# Antibody Fv substitutions against a bacterial PepSY domain-containing protein

Target, a PepSY domain-containing protein: MKHLLLIGALLLSFSSFAGPGGGHSHGHGHSHSKKSISKEKTSEIGRYHVERLIKAGKIDASWKSSTLDKSEKKKFGKKTEWVVTFDNEKGVKGKKLYIFLKLSGEFVAANFTGK

Starting Fv, numbered sequentially along each chain: VH: DVHLQESGPGLVKPSQSLSLTCYVTGYSMTRVAISTWIRQFPGNKLEWMGYILLLGTTDYNPSLKNRISITRDTSKNQFFLKLNSVTAEDTASYYCAAKAKYKGVSGLYWGQGTTLTVSS VL: QIVLTQSPAIMSASPGEKVTLTCSASSTIKYNALYWYQQKPGSSPKLWIYSTSNLASGVPARFSGSGSGTSYSLTISSLEAEDGASYFCHQDSDDPQTFGGGTKLEIK

Predicted structure:
């Protein structure tokens, strides 16, 4: 299970969160694993991870122009997660990329299958 | 529908800067992959000018790189073009465009265009 | 940068004819990232064919796109008067993105 390592985005992401929020995202000062972020927020977080995965060499650069397909809550066993789906007409390993987030917005995984 | 509309001064003097705003309505810019500026010269030639990604990364046509700046403000659902040191050769129709998926179709959604004339 | 060449610059044809517009690239277009736009006078370009062969929403079935490598085409199987327009090819395989010079299709 992948751990979210990078906080390029404003607060609510997940390395070394050290204090009350000074920005906007989740009104900061506390983290709440039960509170779900908005669907609109998932598009920003998903896009952030697409760019991060490109920089890490995990997906190719053509994904920079991928378009948001949808964001949905899905149940995986006992857990519910956000699944943020991106389309890429240039995708060689698959035309869809799935970004899995905890309801808090923390990164869980990414893959080309949605499973 | 994704709707884009350009707004700007229409006329700019040589050596000054042109500034354009693209207003996006019917769709959140947080869902836009790439925000792009394209211009069409007299004689209909199209030129890709550059883009900005949601998180601020830009890429510019090398022919414009020293004169162009593209920015955005997602809270206003707008993105912007600035082109410095204009000459008569910058007279064109200017289009903003957004790459997005809307109703199952991924593609580039164009604004209406605005004509900018560089003249004394 | 990839240069896209469309010839001829102006083409005339009659309703009912089969019309083929060509787009030649100076190097291979990767990922099928070759697009066609239709533009009528006074309007902005509209996406017509994406990823080489897929029709955009609302595009009539008489249109088709094909090609690979450096050679691409847009075909109209039976020309209609409303198809008179300029057609531009566009590549997003390599930066900077580039457009062809266009072919103006005139209806006789």
């Amino acid at each position: 299970m992948k751990h979210l390592l990078l906080i390029g985005a404003l607060l609510l992401s997940f390395s070394s969160f050290a204090g009350p929020g000074g920005g906007h995202s989740h009104g900061h000062g506390h983290s709440h694993s039960k509170k779900s972020i908005s669907k609109e927020k998932t598009s920003e977080i998903g896009r952030y991870h697409v760019e991060r995965l490109i920089k890490a060499g995990k997906i190719d650069a053509s994904w920079k122009s991928s378009t948001l397909d949808k964001s949905e809550k899905k149940k995986f066993g006992k857990k519910t997660e956000w699944v943020v789906t991106f389309d890429n007409e240039k995708g060689v390993k698959g035309k869809k990329l799935y970004i899995f987030l905890k309801l808090s917005g923390e990164f869980v995984a990414a893959n080309f299958t949605g499973k | 529908d994704v709707h884009l509309q350009e707004s700007g001064p229409g006329l700019v003097k040589p050596s000054q800067s042109l500034s354009l705003t693209c207003y996006v309505t019917g769709y959140s810019m947080t869902r836009v992959a790439i925000s792009t500026w394209i211009r069409q010269f007299p004689g209909n030639k199209l030129e890709w000018m550059g883009y900005i990604l949601l998180l601020g990364t830009t890429d510019y046509n090398p022919s414009l790189k020293n004169r162009i700046s593209i920015t955005r403000d997602t809270s206003k659902n707008q993105f912007f073009l600035k082109l410095n040191s204009v000459t008569a050769e910058d007279t064109a129709s200017y289009y903003c465009a957004a790459k997005a998926k809307y109703k199952g179709v991924s593609g580039l959604y164009w604004g209406q265009g605005t004509t900018l004339t560089v003249s004394s | 940068q990839i240069v896209l060449t469309q010839s001829p610059a102006i083409m005339s044809a009659s309703p009912g004819e089969k019309v083929t517009l060509t787009c030649s690239a100076s190097s291979t277009i990767k990922y099928n990232a070759l697009y066609w736009y239709q533009q009528k006078p006074g309007s902005s370009p509209k996406l017509w064919i994406y990823s080489t062969s897929n029709l955009a929403s609302g595009v009539p079935a008489r249109f088709s796109g094909s090609g690979s490598g450096t050679s691409y085409s847009l075909t109209i199987s039976s020309l209609e008067a409303e198809d008179g327009a300029s057609y531009f090819c566009h590549q997003d395989s390599d930066d900077p993105q580039t457009f062809g010079g266009g072919t103006k299709l005139e209806i006789k």

The structures and binding changes described for each mutant are computational predictions, not measurements.

## 1. Heavy-chain L55N and S106Q

Together, L55N and S106Q are expected to hurt binding. In CDR-H2, Leu55 packs against target Tyr48 and Glu51, whereas the polar Asn55 only grazes Glu51. In CDR-H3, Gln106 keeps the serine's hydrogen bond to target Thr67 and adds one to Glu89. The lost packing may outweigh that gain.

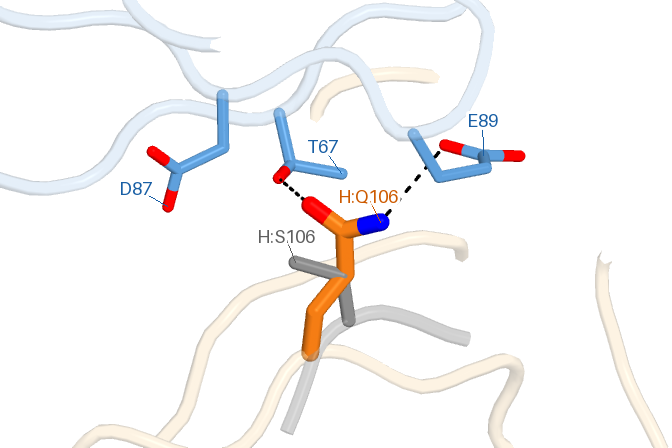
Heavy-chain S106Q near target Thr67, Asp87 and Glu89, with the old side chain gray, the new one orange and target residues blue. The close-ups each come from a single predicted structure, whose polar contacts are dashed; some don't hold up in repeat predictions, and the text doesn't count them.

## 2. Heavy-chain A33Y and L55S

This pair is expected to hurt badly. The mutant cannot be placed reliably on the target, so its contacts are unknown. Tyrosine may crowd target Ser65, where Ala33 of CDR-H1 packs, or serine may be too small to replace Leu55.

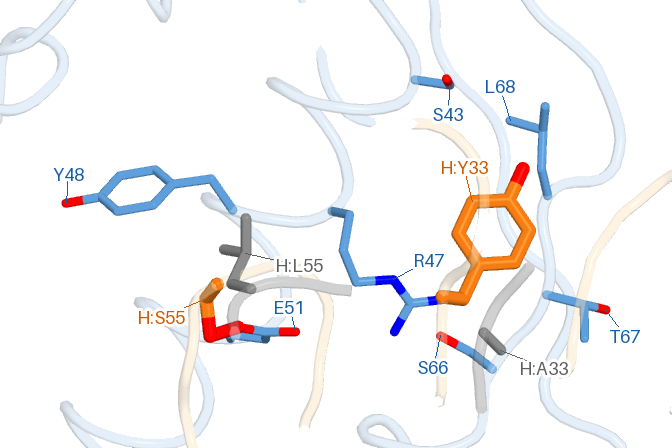
Heavy-chain A33Y and L55S with target residues including Tyr48, Glu51 and Thr67.

## 3. Heavy-chain Y51S and K99L

Combining Y51S with K99L is expected to hurt greatly. In CDR-H2, Tyr51 packs against and hydrogen-bonds to target Lys64, but the short Ser51 makes no lasting contact. In CDR-H3, Leu99 still touches target Ser65 but loses the lysine's Thr67 packing and Glu89 salt bridge. Either position could be responsible.

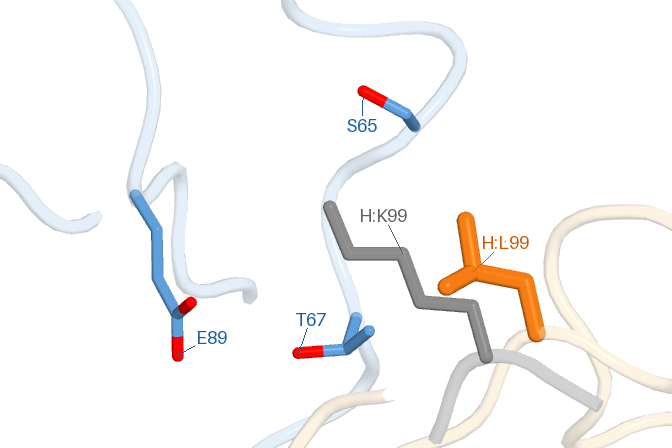
Heavy-chain K99L with target Ser65, Thr67 and Glu89.

## 4. Heavy-chain L53W and L54D

These CDR-H2 substitutions are expected to hurt severely. Trp53 packs against target Glu51 and Lys64, which Leu53 only brushes. Asp54, like Leu54, lies against target Arg47, forming no salt bridge despite its charge. Heavy-chain Thr30, Lys99 and Lys101 each lose packing, suggesting that the bulky indole may shift the binder.

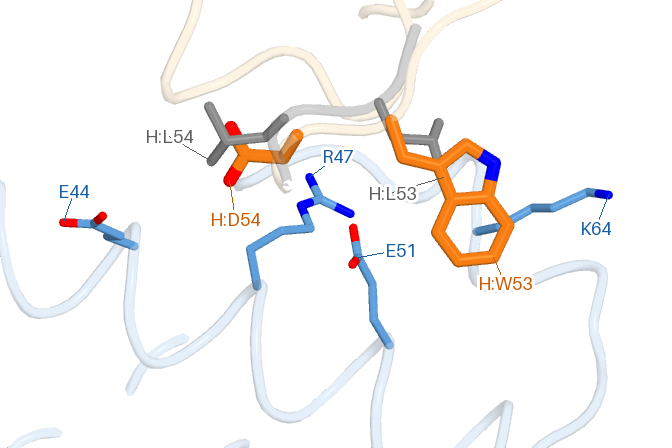
Heavy-chain L53W and L54D with target Glu44, Arg47, Glu51 and Lys64.

## 5. Heavy-chain L53A

L53A is expected to help, and this mutant becomes the best design so far. Ala53 hardly touches the target, but neighboring Leu55 now packs against target Arg47, while heavy-chain Tyr51 loses its hydrogen bond to Lys64. A smaller side chain may let CDR-H2 settle better against the target helix.

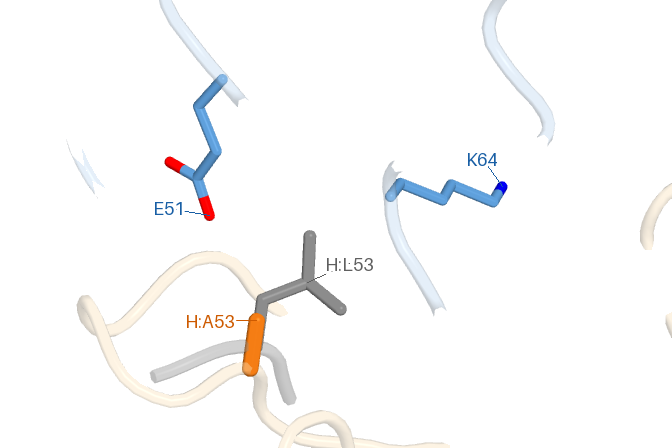
Heavy-chain L53A with target Glu51 and Lys64.

## 6. Heavy-chain K99N and light-chain Y35W

Relative to the L53A design, these substitutions are expected to hurt greatly. Asn99 loses the salt bridge to target Glu89 and scarcely reaches Ser65 and Thr67. In CDR-L1, Trp35 fails to reproduce the tyrosine's hydrogen bond to Glu89. That carboxylate thus loses both partners, a plausible cause of the decline.

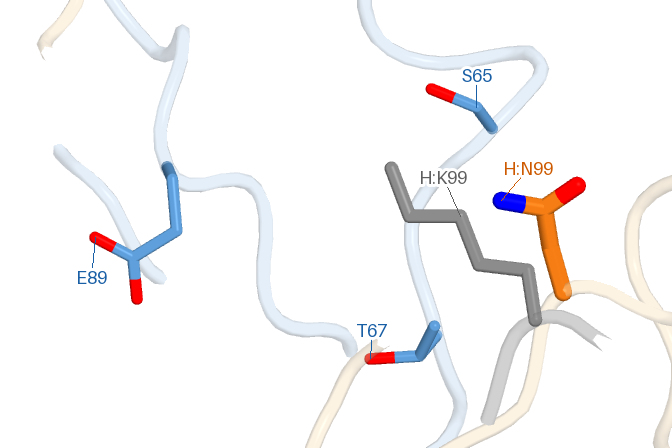
Heavy-chain K99N with target Ser65, Thr67 and Glu89.

## 7. Heavy-chain L54E and A100M

L54E with A100M is expected to help, and both are carried forward. Glu54 gives up the leucine's contact with target Glu44 but keeps packing against Arg47 and adds a salt bridge to it. Met100 in CDR-H3, like alanine, merely grazes target Thr67. The charge pair is an attractive explanation, though neither substitution is tested alone.

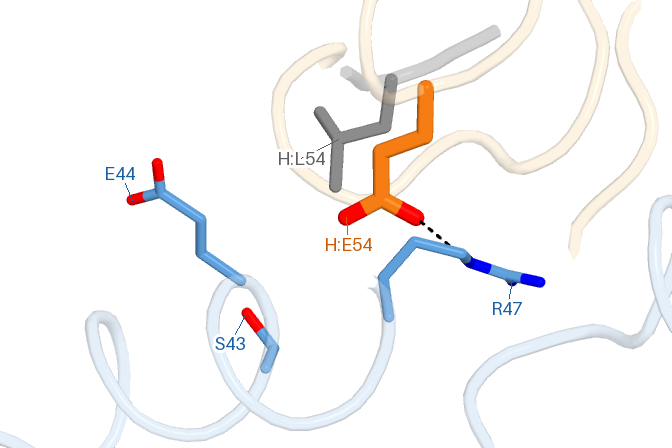
Heavy-chain L54E with target Ser43, Glu44 and Arg47.

## 8. Light-chain Y31T and Y50D

The two substitutions are expected to hurt substantially. The ring of Tyr31 in CDR-L1 lies against target Asp60, Ser62 and Lys90, while the smaller Thr31 has no stable contact. Framework Tyr50 only skims target Glu89, and Asp50 puts a like charge beside it. Lost packing and repulsion may both contribute.

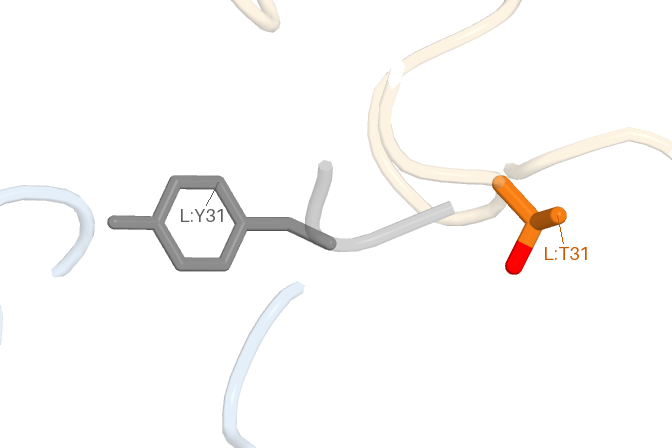
Light-chain Y31T, with the old binder laid onto the new pose and no target residue close enough to draw.

## 9. Heavy-chain E54D

Shortening Glu54 to aspartate is expected to hurt. The packing and salt bridge with target Arg47 both persist, although distant light-chain Tyr31 loses contact with target Asp60. The local contacts do not explain the result; a shorter side chain may reach Arg47 less comfortably.

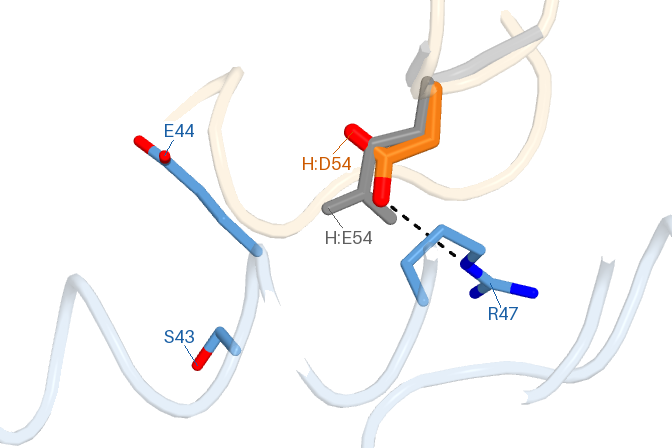
Heavy-chain E54D with target Ser43, Glu44 and Arg47.

## 10. Heavy-chain K99Y

On its own, K99Y is expected to hurt badly. Tyr99 still packs against target Ser65, but a neutral hydrogen bond replaces the Glu89 salt bridge, and the Ser65 hydrogen bond and Thr67 packing disappear. As the leucine and asparagine mutants also suggest, this site seems to favor a long, flexible cation, even with target Lys90 nearby.

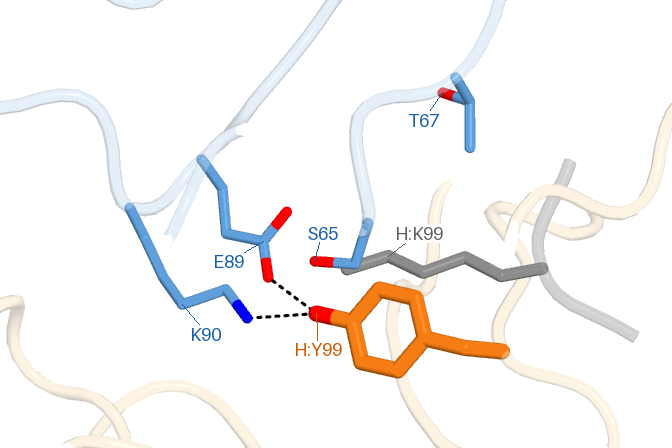
Heavy-chain K99Y with target Ser65, Thr67, Glu89 and Lys90.

## 11. Heavy-chain Y27E

Y27E is expected to hurt severely, and the mutant has no dependable predicted position on the target. Tyr27 makes only marginal contact with target Leu68, too little to explain this. An aromatic residue here often supports the fold of CDR-H1, which glutamate might disturb.

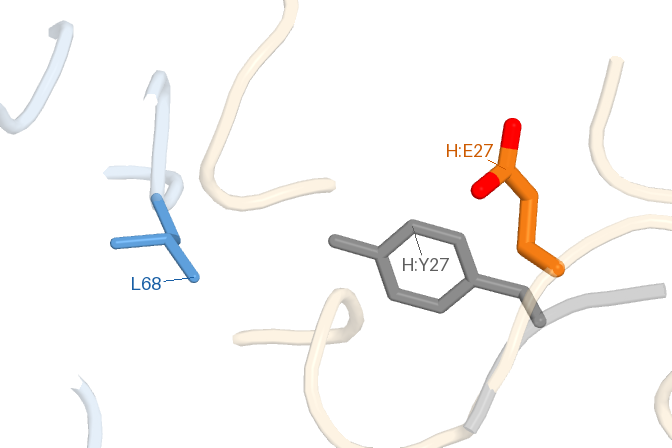
Heavy-chain Y27E near target Leu68, with the mutant laid onto the earlier design's pose.

## 12. Heavy-chain E54Q and D59Y

This CDR-H2 pair is expected to help, making the mutant the best design so far. Gln54 still packs against target Arg47 and trades the salt bridge for hydrogen bonds to Ser43 and Arg47. Its amide can both donate and accept, and avoids placing negative charge near target Glu44. Tyr59 makes no steady contact where Asp59 brushes target Lys64, yet its contribution cannot be excluded.

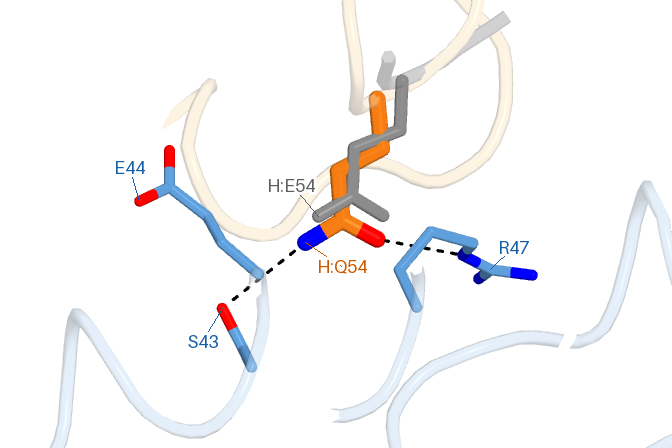
Heavy-chain E54Q with target Ser43, Glu44 and Arg47.

## 13. Heavy-chain I34L and Y51F

I34L with Y51F is expected to make little difference, and neither is retained. Leu34 in CDR-H1 packs against target Ser65 as isoleucine does. Phe51 has no lasting contact, but Tyr51 by now only grazes target Lys64, so its hydroxyl appears dispensable.

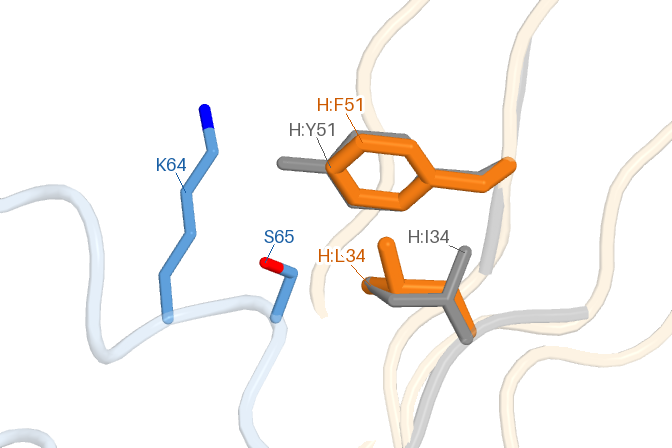
Heavy-chain I34L and Y51F with target Lys64 and Ser65.

## 14. Heavy-chain L55F

Enlarging Leu55 to phenylalanine is expected to hurt greatly. Phe55 keeps the packing against target Glu44, Arg47 and Tyr48 and adds Glu51, but adjacent Gln54 loses its hydrogen bond to target Ser43. The rigid ring may displace the loop, so broader contact need not mean a better fit.

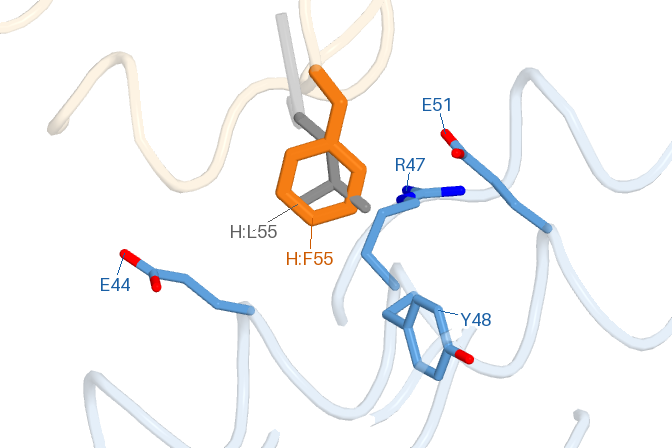
Heavy-chain L55F with target Glu44, Arg47, Tyr48 and Glu51.

## 15. Light-chain S51R and D95E

These substitutions are expected to leave binding about the same and are not kept. Arg51 in CDR-L2 packs against target Glu89, which serine hardly reaches, but forms no salt bridge. Glu95 in CDR-L3 preserves the aspartate's salt bridge to target Lys64, suggesting that either acid serves.

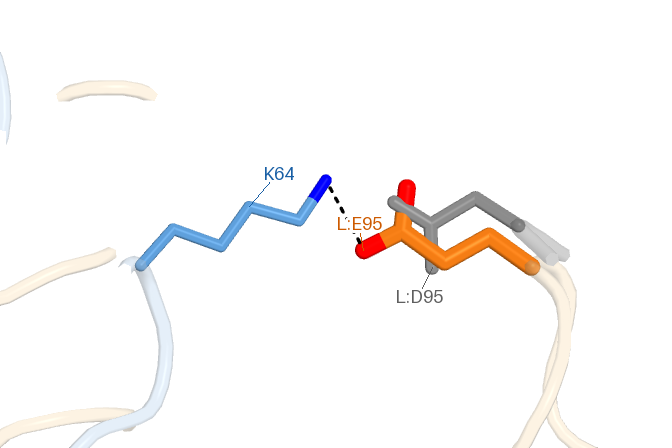
Light-chain D95E with target Lys64.

## The final design and what the target favors

The best design overall is mutant 12, which carries heavy-chain L53A, L54Q, D59Y and A100M. It has a confidently modelled interface and is predicted to bind far better than the starting Fv.

Final sequence: VH: DVHLQESGPGLVKPSQSLSLTCYVTGYSMTRVAISTWIRQFPGNKLEWMGYIAQLGTTYYNPSLKNRISITRDTSKNQFFLKLNSVTAEDTASYYCAAKMKYKGVSGLYWGQGTTLTVSS VL: QIVLTQSPAIMSASPGEKVTLTCSASSTIKYNALYWYQQKPGSSPKLWIYSTSNLASGVPARFSGSGSGTSYSLTISSLEAEDGASYFCHQDSDDPQTFGGGTKLEIK

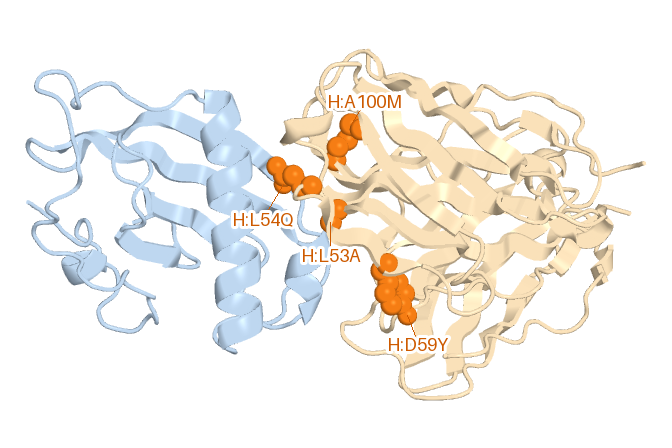
The final complex, with the target pale blue, the binder pale orange and side chains that differ from the start as orange spheres.

Along the target helix from Ser43 to Glu51, the predictions favor a small residue at heavy-chain 53, a long polar one at 54 and leucine at 55. At target Glu89, they favor heavy-chain Lys99, with light-chain Tyr35 as a second partner. Light-chain Tyr31 supplies aromatic packing against target Asp60, Ser62 and Lys90, though it is never changed alone.

Complementary charges complete the modelled interface. An acid at light-chain 95 pairs with target Lys64. Light-chain Asp92 pairs with target Lys90, and heavy-chain Lys101 with target Asp69 and Asp87, although these two binder positions are untested.

In the heavy chain, the predictions argue against Glu27, Tyr99 and Phe55, and favor glutamate over aspartate at 54. With less certainty, because the evidence comes from paired substitutions, they also discourage bulk at heavy-chain 33 and 53, small polar residues at heavy-chain 55, and an acid at light-chain 50 beside target Glu89.